# Reading a minibinder interface, one round at a time

The target is a TfoX N-terminal domain-containing protein from Chloroflexota, possibly just one domain of it.

Target sequence: MAEPYLKMLTEMIASFKLPIQDDVLLECKHFFSGAALYANGKICASLTPAGFGLKLPEEVRDRLFEEGEGKELRYFDAAPVKREYVVLSQSVVDDPERLNSLLKLSIGYVVEGSRAA

Starting 66-residue minibinder: QSEFEDALFMIGAENFLDEVRRSKNPKRLIRNFKSSLERQVKKTKDKEEIKTKKFVIKELDKMLAQ

Predicted structure:
Amino acid sequence: MAEPYLKMLTEMIASFKLPIQDDVLLECKHFFSGAALYANGKICASLTPAGFGLKLPEEVRDRLFEEGEGKELRYFDAAPVKREYVVLSQSVVDDPERLNSLLKLSIGYVVEGSRAA
Amino acid sequence: QSEFEDALFMIGAENFLDEVRRSKNPKRLIRNFKSSLERQVKKTKDKEEIKTKKFVIKELDKMLAQ
């Protein structure tokens, strides 16, 4: 039976009570076989069978990889690496403070057009 | 935005629709892409790969029928 990815993602995002920038529109939408979070119409995260992938600045991605807290995103084994994304480890996803901080970084990164390092 | 665009993104073909719009022979481009995907589907047991690529093939057929 297929997982209800949109419901799962929506509940995850709703758990963040902290304010996001006032001029940012966040939307959770179906993303083919899963769900994705969009900030001002630009994808910043996806929840699929490949895991919870989050678009992040390079220095943040490098740190996550070095600490064993993330892996490269491929939507399936033969798919190309989505270079701007990290699939977060379950320990990070289960840590609300870590997840909230990373989501804020991701939203900021996407909204600023990828020029903020 | 659309499911088709999402599937194209997942398989690494996010520029495909722009390529079709710029092409002098868009139906040939679409047929070639479809044939490539059909070969790839036959070579894999990965359920997510099959599902995603079969969906794209179906959308390409819709494009060719127009």
């Amino acid at each position: 039976m297929a997982e209800p990815y949109l419901k799962m993602l929506t509940e995850m995002i709703a758990s963040f009570k902290l304010p996001i920038q006032d001029d940012v529109l966040l939307e959770c939408k179906h993303f083919f076989s899963g769900a994705a979070l969009y900030a001002n119409g630009k994808i910043c995260a996806s929840l699929t069978p490949a895991g919870f992938g989050l678009k992040l600045p390079e220095e943040v991605r490098d740190r996550l990889f070095e600490e064993g807290e993330g892996k490269e995103l491929r939507y399936f084994d033969a798919a190309p690496v989505k270079r701007e994304y990290v699939v977060l480890s379950q320990s990070v996803v289960d840590d609300p403070e870590r997840l909230n901080s990373l989501l804020k970084l991701s939203i900021g990164y996407v909204v600023e057009g990828s020029r903020a390092a | 935005q659309s499911e088709f665009e999402d599937a194209l993104f997942m398989i690494g073909a996010e520029n495909f629709l722009d390529e079709v719009r710029r092409s002098k022979n868009p139906k040939r481009l679409i047929r070639n892409f479809k044939s490539s995907l059909e070969r790839q589907v036959k070579k894999t047991k990965d359920k997510e790969e099959i599902k995603t690529k079969k969906f794209v093939i179906k959308e390409l057929d819709k494009m060719l029928a127009q």

The binder sits on an aromatic surface, mainly through helices 1 and 4. On helix 1, F9 touches target F31, Y75, K82 and Y85, M10 touches target F31, F32 and Y75, and I11 rests on target F76. Helix 4 also leans on target F32 and F76. In the binder's loops, E14 forms a salt bridge with target K82, and D46 hydrogen-bonds to the backbone of target D77.

All structures and outcomes here are computed predictions, not measurements. Each round makes substitutions in the parent, the best design so far, and is compared with it.

## The two helices against the aromatic surface

Problem: What does E49->Y do to predicted binding?

Solution: It impairs it. On helix 4, the glutamate touches target F76, and tyrosine extends that contact to A78 and A79. Other contacts shift: binder I11 leaves target F76, while binder K51 and T52 leave target F32. The new packing may not repay that rearrangement.

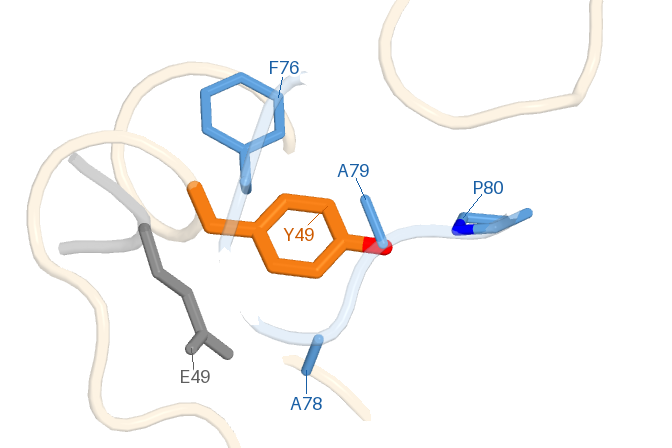
E49->Y near target F76, A78, A79 and P80, with the old side chain gray, the new one orange and target residues blue. These views use one predicted model apiece and draw its polar contacts as dashes; a bond that most other predictions lack is treated as absent in the text.

Problem: Does F9->P/E49->L/F55->V leave predicted binding intact?

Solution: No, it impairs it severely. The variant cannot be placed reliably on the target. It gives up the ring at position 9 and another that meets target F32, and proline tends to disrupt helices. These are plausible causes, but the three substitutions cannot be separated.

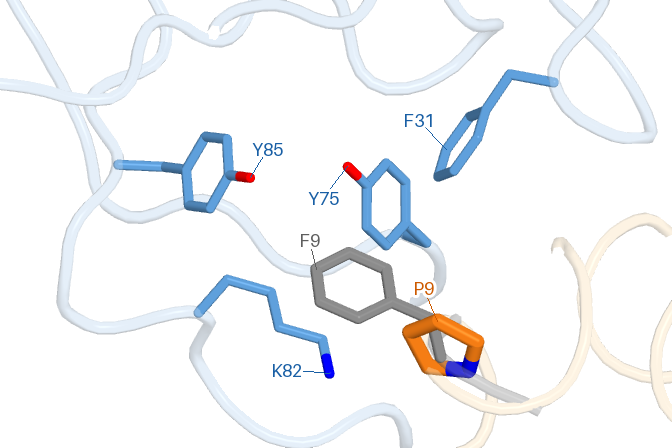
F9->P, laid onto the parent's pose, with target F31, Y75, K82 and Y85.

Problem: Is E3->K/M10->F/I11->V likely to hurt the interaction?

Solution: Yes, it is predicted to hurt. Within helix 1, position 3 only grazes target F32 either way. F10 keeps methionine's partners and adds target F76, but the shorter V11 hardly reaches that ring. Binder D46 also loses its backbone hydrogen bond. No single substitution can be blamed.

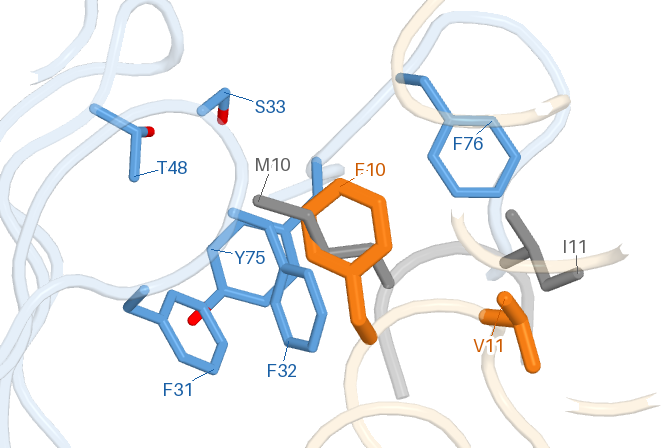
M10->F/I11->V with target F31, F32, Y75 and F76.

Problem: Is the predicted effect of E48->W on affinity positive, negative or null?

Solution: Negative. This helix 4 glutamate hydrogen-bonds to target S33 and lies against P49. Tryptophan gives up both interactions to press on target F32 and S33, and binder D46 loses its bond to target D77. The bulky ring may disturb its neighbours.

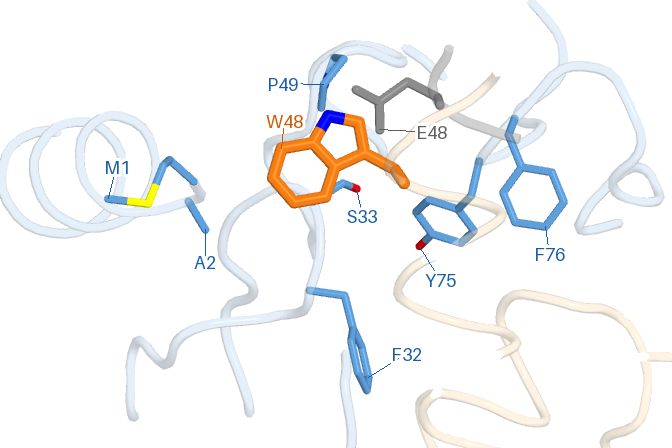
E48->W with target F32, S33, P49, Y75 and F76.

Problem: What is the modelled binding consequence of M10->A?

Solution: Decline, and a steep one. Methionine fits among target F31, F32 and Y75, whereas the alanine variant has no dependable predicted placement. A lone methyl group probably leaves too much of this hydrophobic space empty.

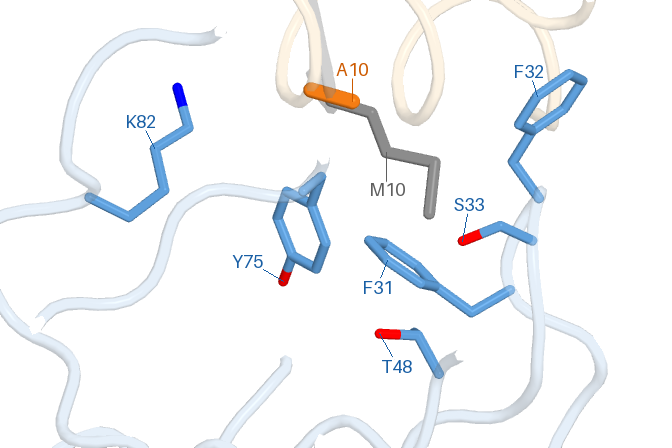
M10->A with target F31, F32 and Y75.

Problem: How does Q1->N/F9->M/E48->D change predicted binding?

Solution: It weakens it. At the binder's tip, N1 gains a backbone hydrogen bond to target G41. M9 keeps target Y75 and K82 but loses F31 and Y85. The shorter D48 still bonds to target S33 but misses P49. Thinner packing at either position could contribute.

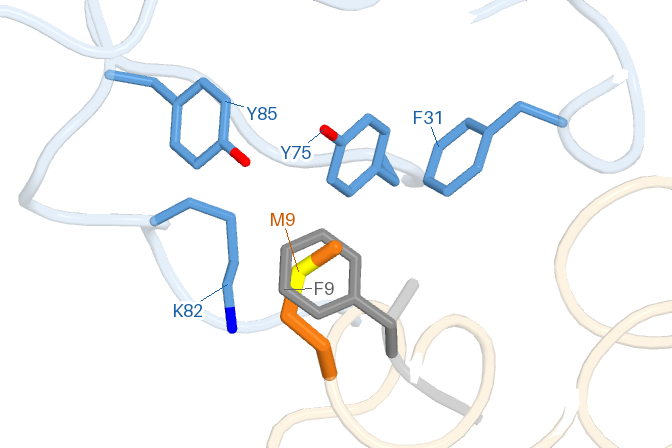
F9->M with target F31, Y75, K82 and Y85.

## Around target S33 and F76

Problem: Does predicted binding survive E48->F intact?

Solution: No, it is impaired. Phenylalanine touches target S33, P49, Y75 and F76, but cannot make glutamate's side-chain hydrogen bond. Binder D46 again loses its bond to target D77. A broader hydrophobic contact does not seem to compensate.

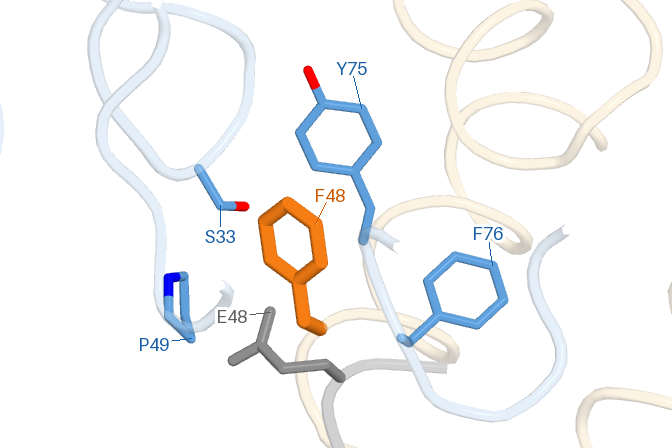
E48->F with target S33, P49, Y75 and F76.

Problem: Would you expect I11->M to hurt the interaction?

Solution: No, it is predicted to help. Both side chains reach from helix 1 to target F76, and binder T52 now meets that ring too. Flexible, unbranched methionine may let the two helices settle around it. M11 is carried forward in the new parent.

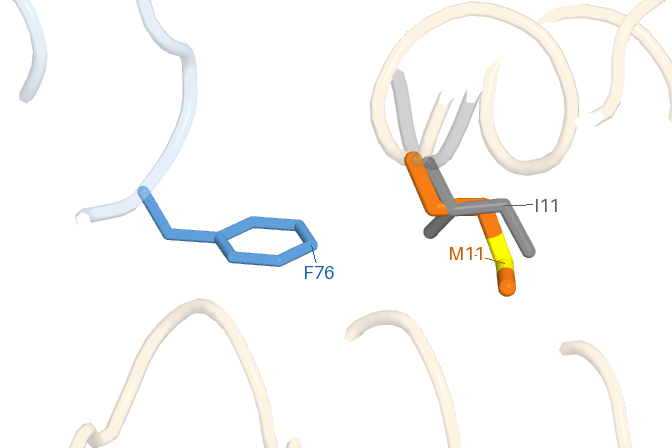
I11->M with target F76.

Problem: Is the computed effect of E48->Q on affinity positive, negative or null?

Solution: Negative. Glutamine keeps the hydrogen bond to target S33, but trades contact with P49 for F76. That bond alone therefore cannot explain the preference for glutamate. Its charge or exact placement may matter.

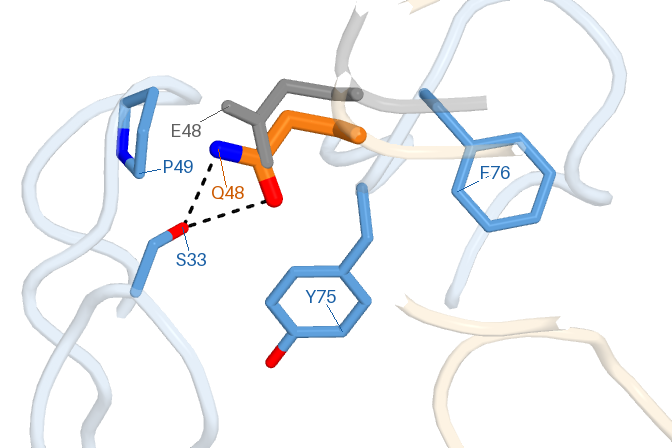
E48->Q with target S33, P49, Y75 and F76.

Problem: What verdict describes predicted binding when E48->F is made in the M11 parent?

Solution: Decline. The ring now lies against target F32, P49 and Y75, and binder K51 takes over the hydrogen bond to target S33. However, binder F9 loses target Y85, and binder D46 loses its backbone bond. That last loss accompanies every aromatic tried at position 48, suggesting a poor fit beside the loop.

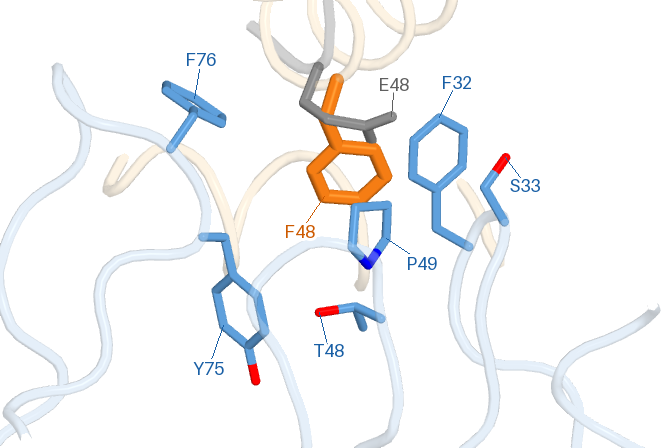
E48->F with target F32, S33, P49 and Y75.

## The site by target Y85 and the rim of F32

Problem: What does F9->Y do to modelled binding?

Solution: It enhances it. Tyrosine preserves phenylalanine's packing and the backbone hydrogen bond to target K82, while reaching target I43 and hydrogen-bonding to Y85. Binder D6 also gains a bond to the backbone of target F32. The site seems to suit a ring with a polar tip, and Y9 joins the parent.

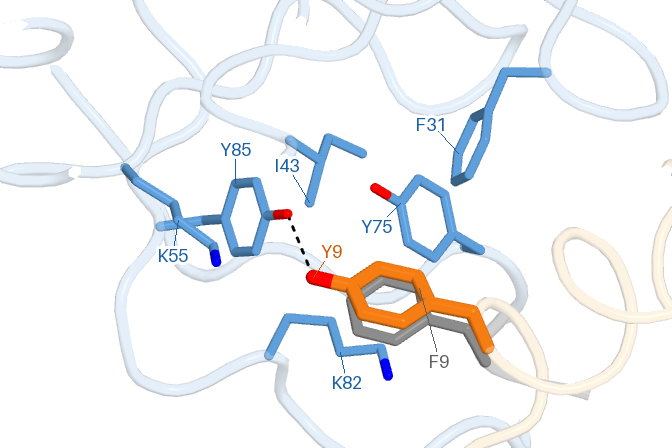
F9->Y with target F31, I43, Y75, K82 and Y85.

Problem: Does F55->H leave predicted binding intact?

Solution: Yes, essentially untouched. Histidine rests on target F32 from helix 4, as phenylalanine does, although binder E3 slips off that ring. The position apparently tolerates a smaller, more polar ring. The parent keeps F55.

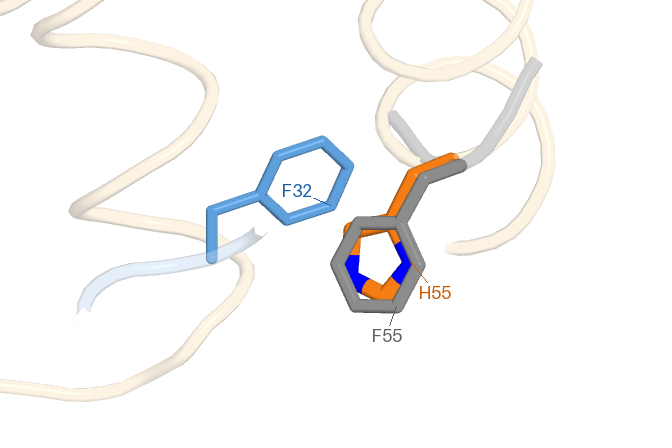
F55->H with target F32.

Problem: Is E3->A/T52->I/F55->H likely to harm the interaction?

Solution: No, the prediction improves. A3 only brushes target F32, H55 keeps its contact there, and I52 replaces threonine against target F32 and F76. Binder E48 loses its hydrogen bond to target S33. Since H55 alone is neutral, better hydrophobic packing by isoleucine is a reasonable guess, but its effect is not isolated. All three substitutions enter the parent.

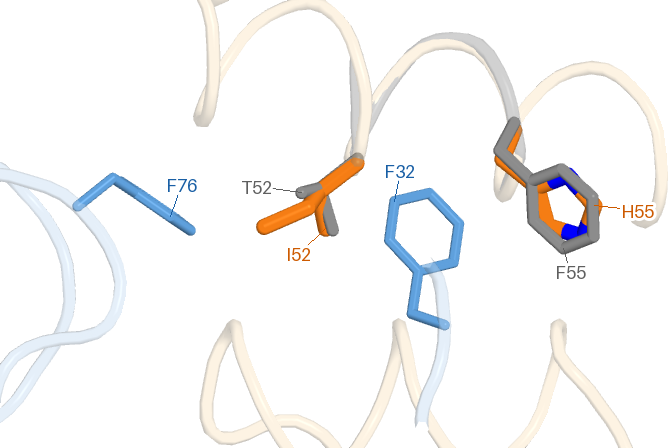
T52->I/F55->H with target F32 and F76.

## Charged side chains at the interface

Problem: Is the predicted effect of K53->R on affinity positive, negative or null?

Solution: Strongly negative. Lysine and arginine both carry a positive charge, and both lie against target F76 from helix 4. The contacts do not explain the drop, which shows that even a conservative substitution needs checking.

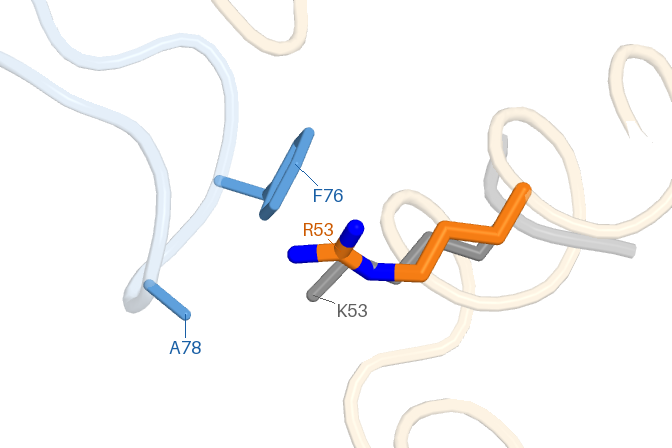
K53->R with target F76 and A78.

Problem: What is the computed binding consequence of Y9->E?

Solution: Decline, by a wide margin. Glutamate retains the backbone hydrogen bond to target K82 but loses tyrosine's packing and its bond to target Y85. Binder D6 also shifts from target F32 to Y38. Despite the nearby lysine, the site appears to need a ring more than a negative charge.

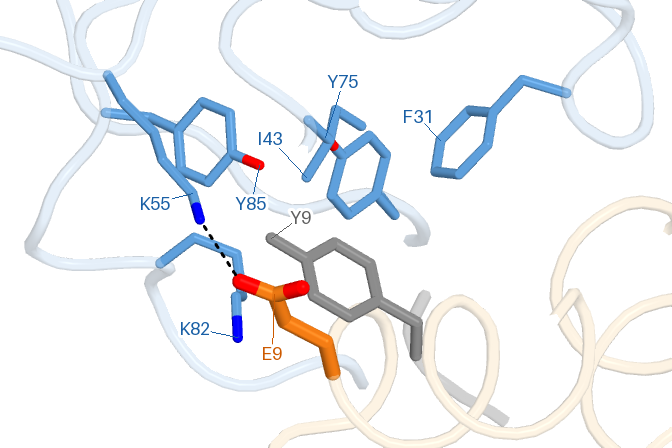
Y9->E with target F31, Y75, K82 and Y85.

Problem: How does D6->V affect predicted binding?

Solution: It impairs it. The helix 1 aspartate touches target F31 and F32 and hydrogen-bonds to the F32 backbone. Valine keeps only the F31 contact, and binder Y9 stops packing against target Y85. Binder E48 regains its bond to target S33, apparently without making up for these losses.

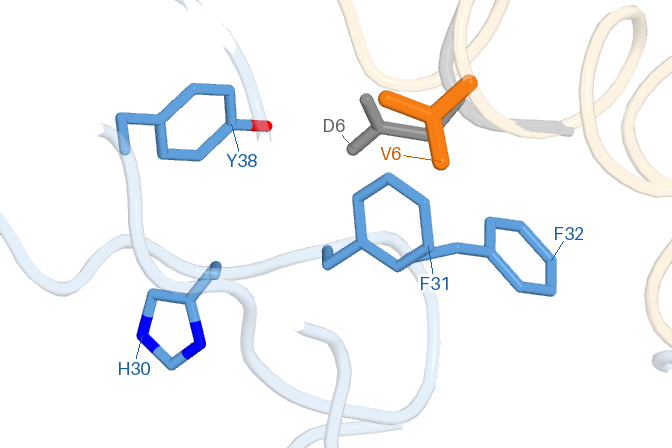
D6->V with target H30, F31, F32 and Y38.

## What this target wants from a binder

The best design carries E3->A/F9->Y/M11 in place of I11, together with T52->I/F55->H. Its interface is confidently modelled, and it is predicted to bind far better than the start.

Final sequence: QSAFEDALYMMGAENFLDEVRRSKNPKRLIRNFKSSLERQVKKTKDKEEIKIKKHVIKELDKMLAQ

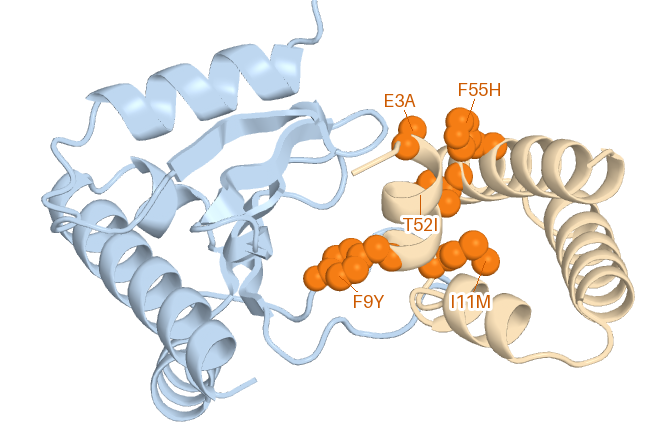
The final complex, with the target pale blue, the binder pale orange and side chains that differ from the start as orange spheres.

On helix 1, the predictions favor an aromatic at position 9, preferably tyrosine, which packs among target F31, Y75 and K82 and hydrogen-bonds to Y85. Position 10 needs a substantial hydrophobic side chain such as methionine. Methionine also suits position 11 against target F76, and aspartate at 6 offers a hydrogen bond to the target F32 backbone.

On helix 4, they favor glutamate at 48 and 49 and lysine at 53. Position 55 accepts phenylalanine or histidine, while isoleucine at 52 is supported only as part of a combination. The binder's loop contacts, E14 with target K82 and D46 with target D77, persist in the best design, though neither residue is varied.

The predictions argue against removing the ring at 9, shrinking 10 to alanine, or placing valine at 6 or arginine at 53. They also disfavor the aromatics tried at 48 and 49, where touching more of the target brings losses elsewhere in the interface.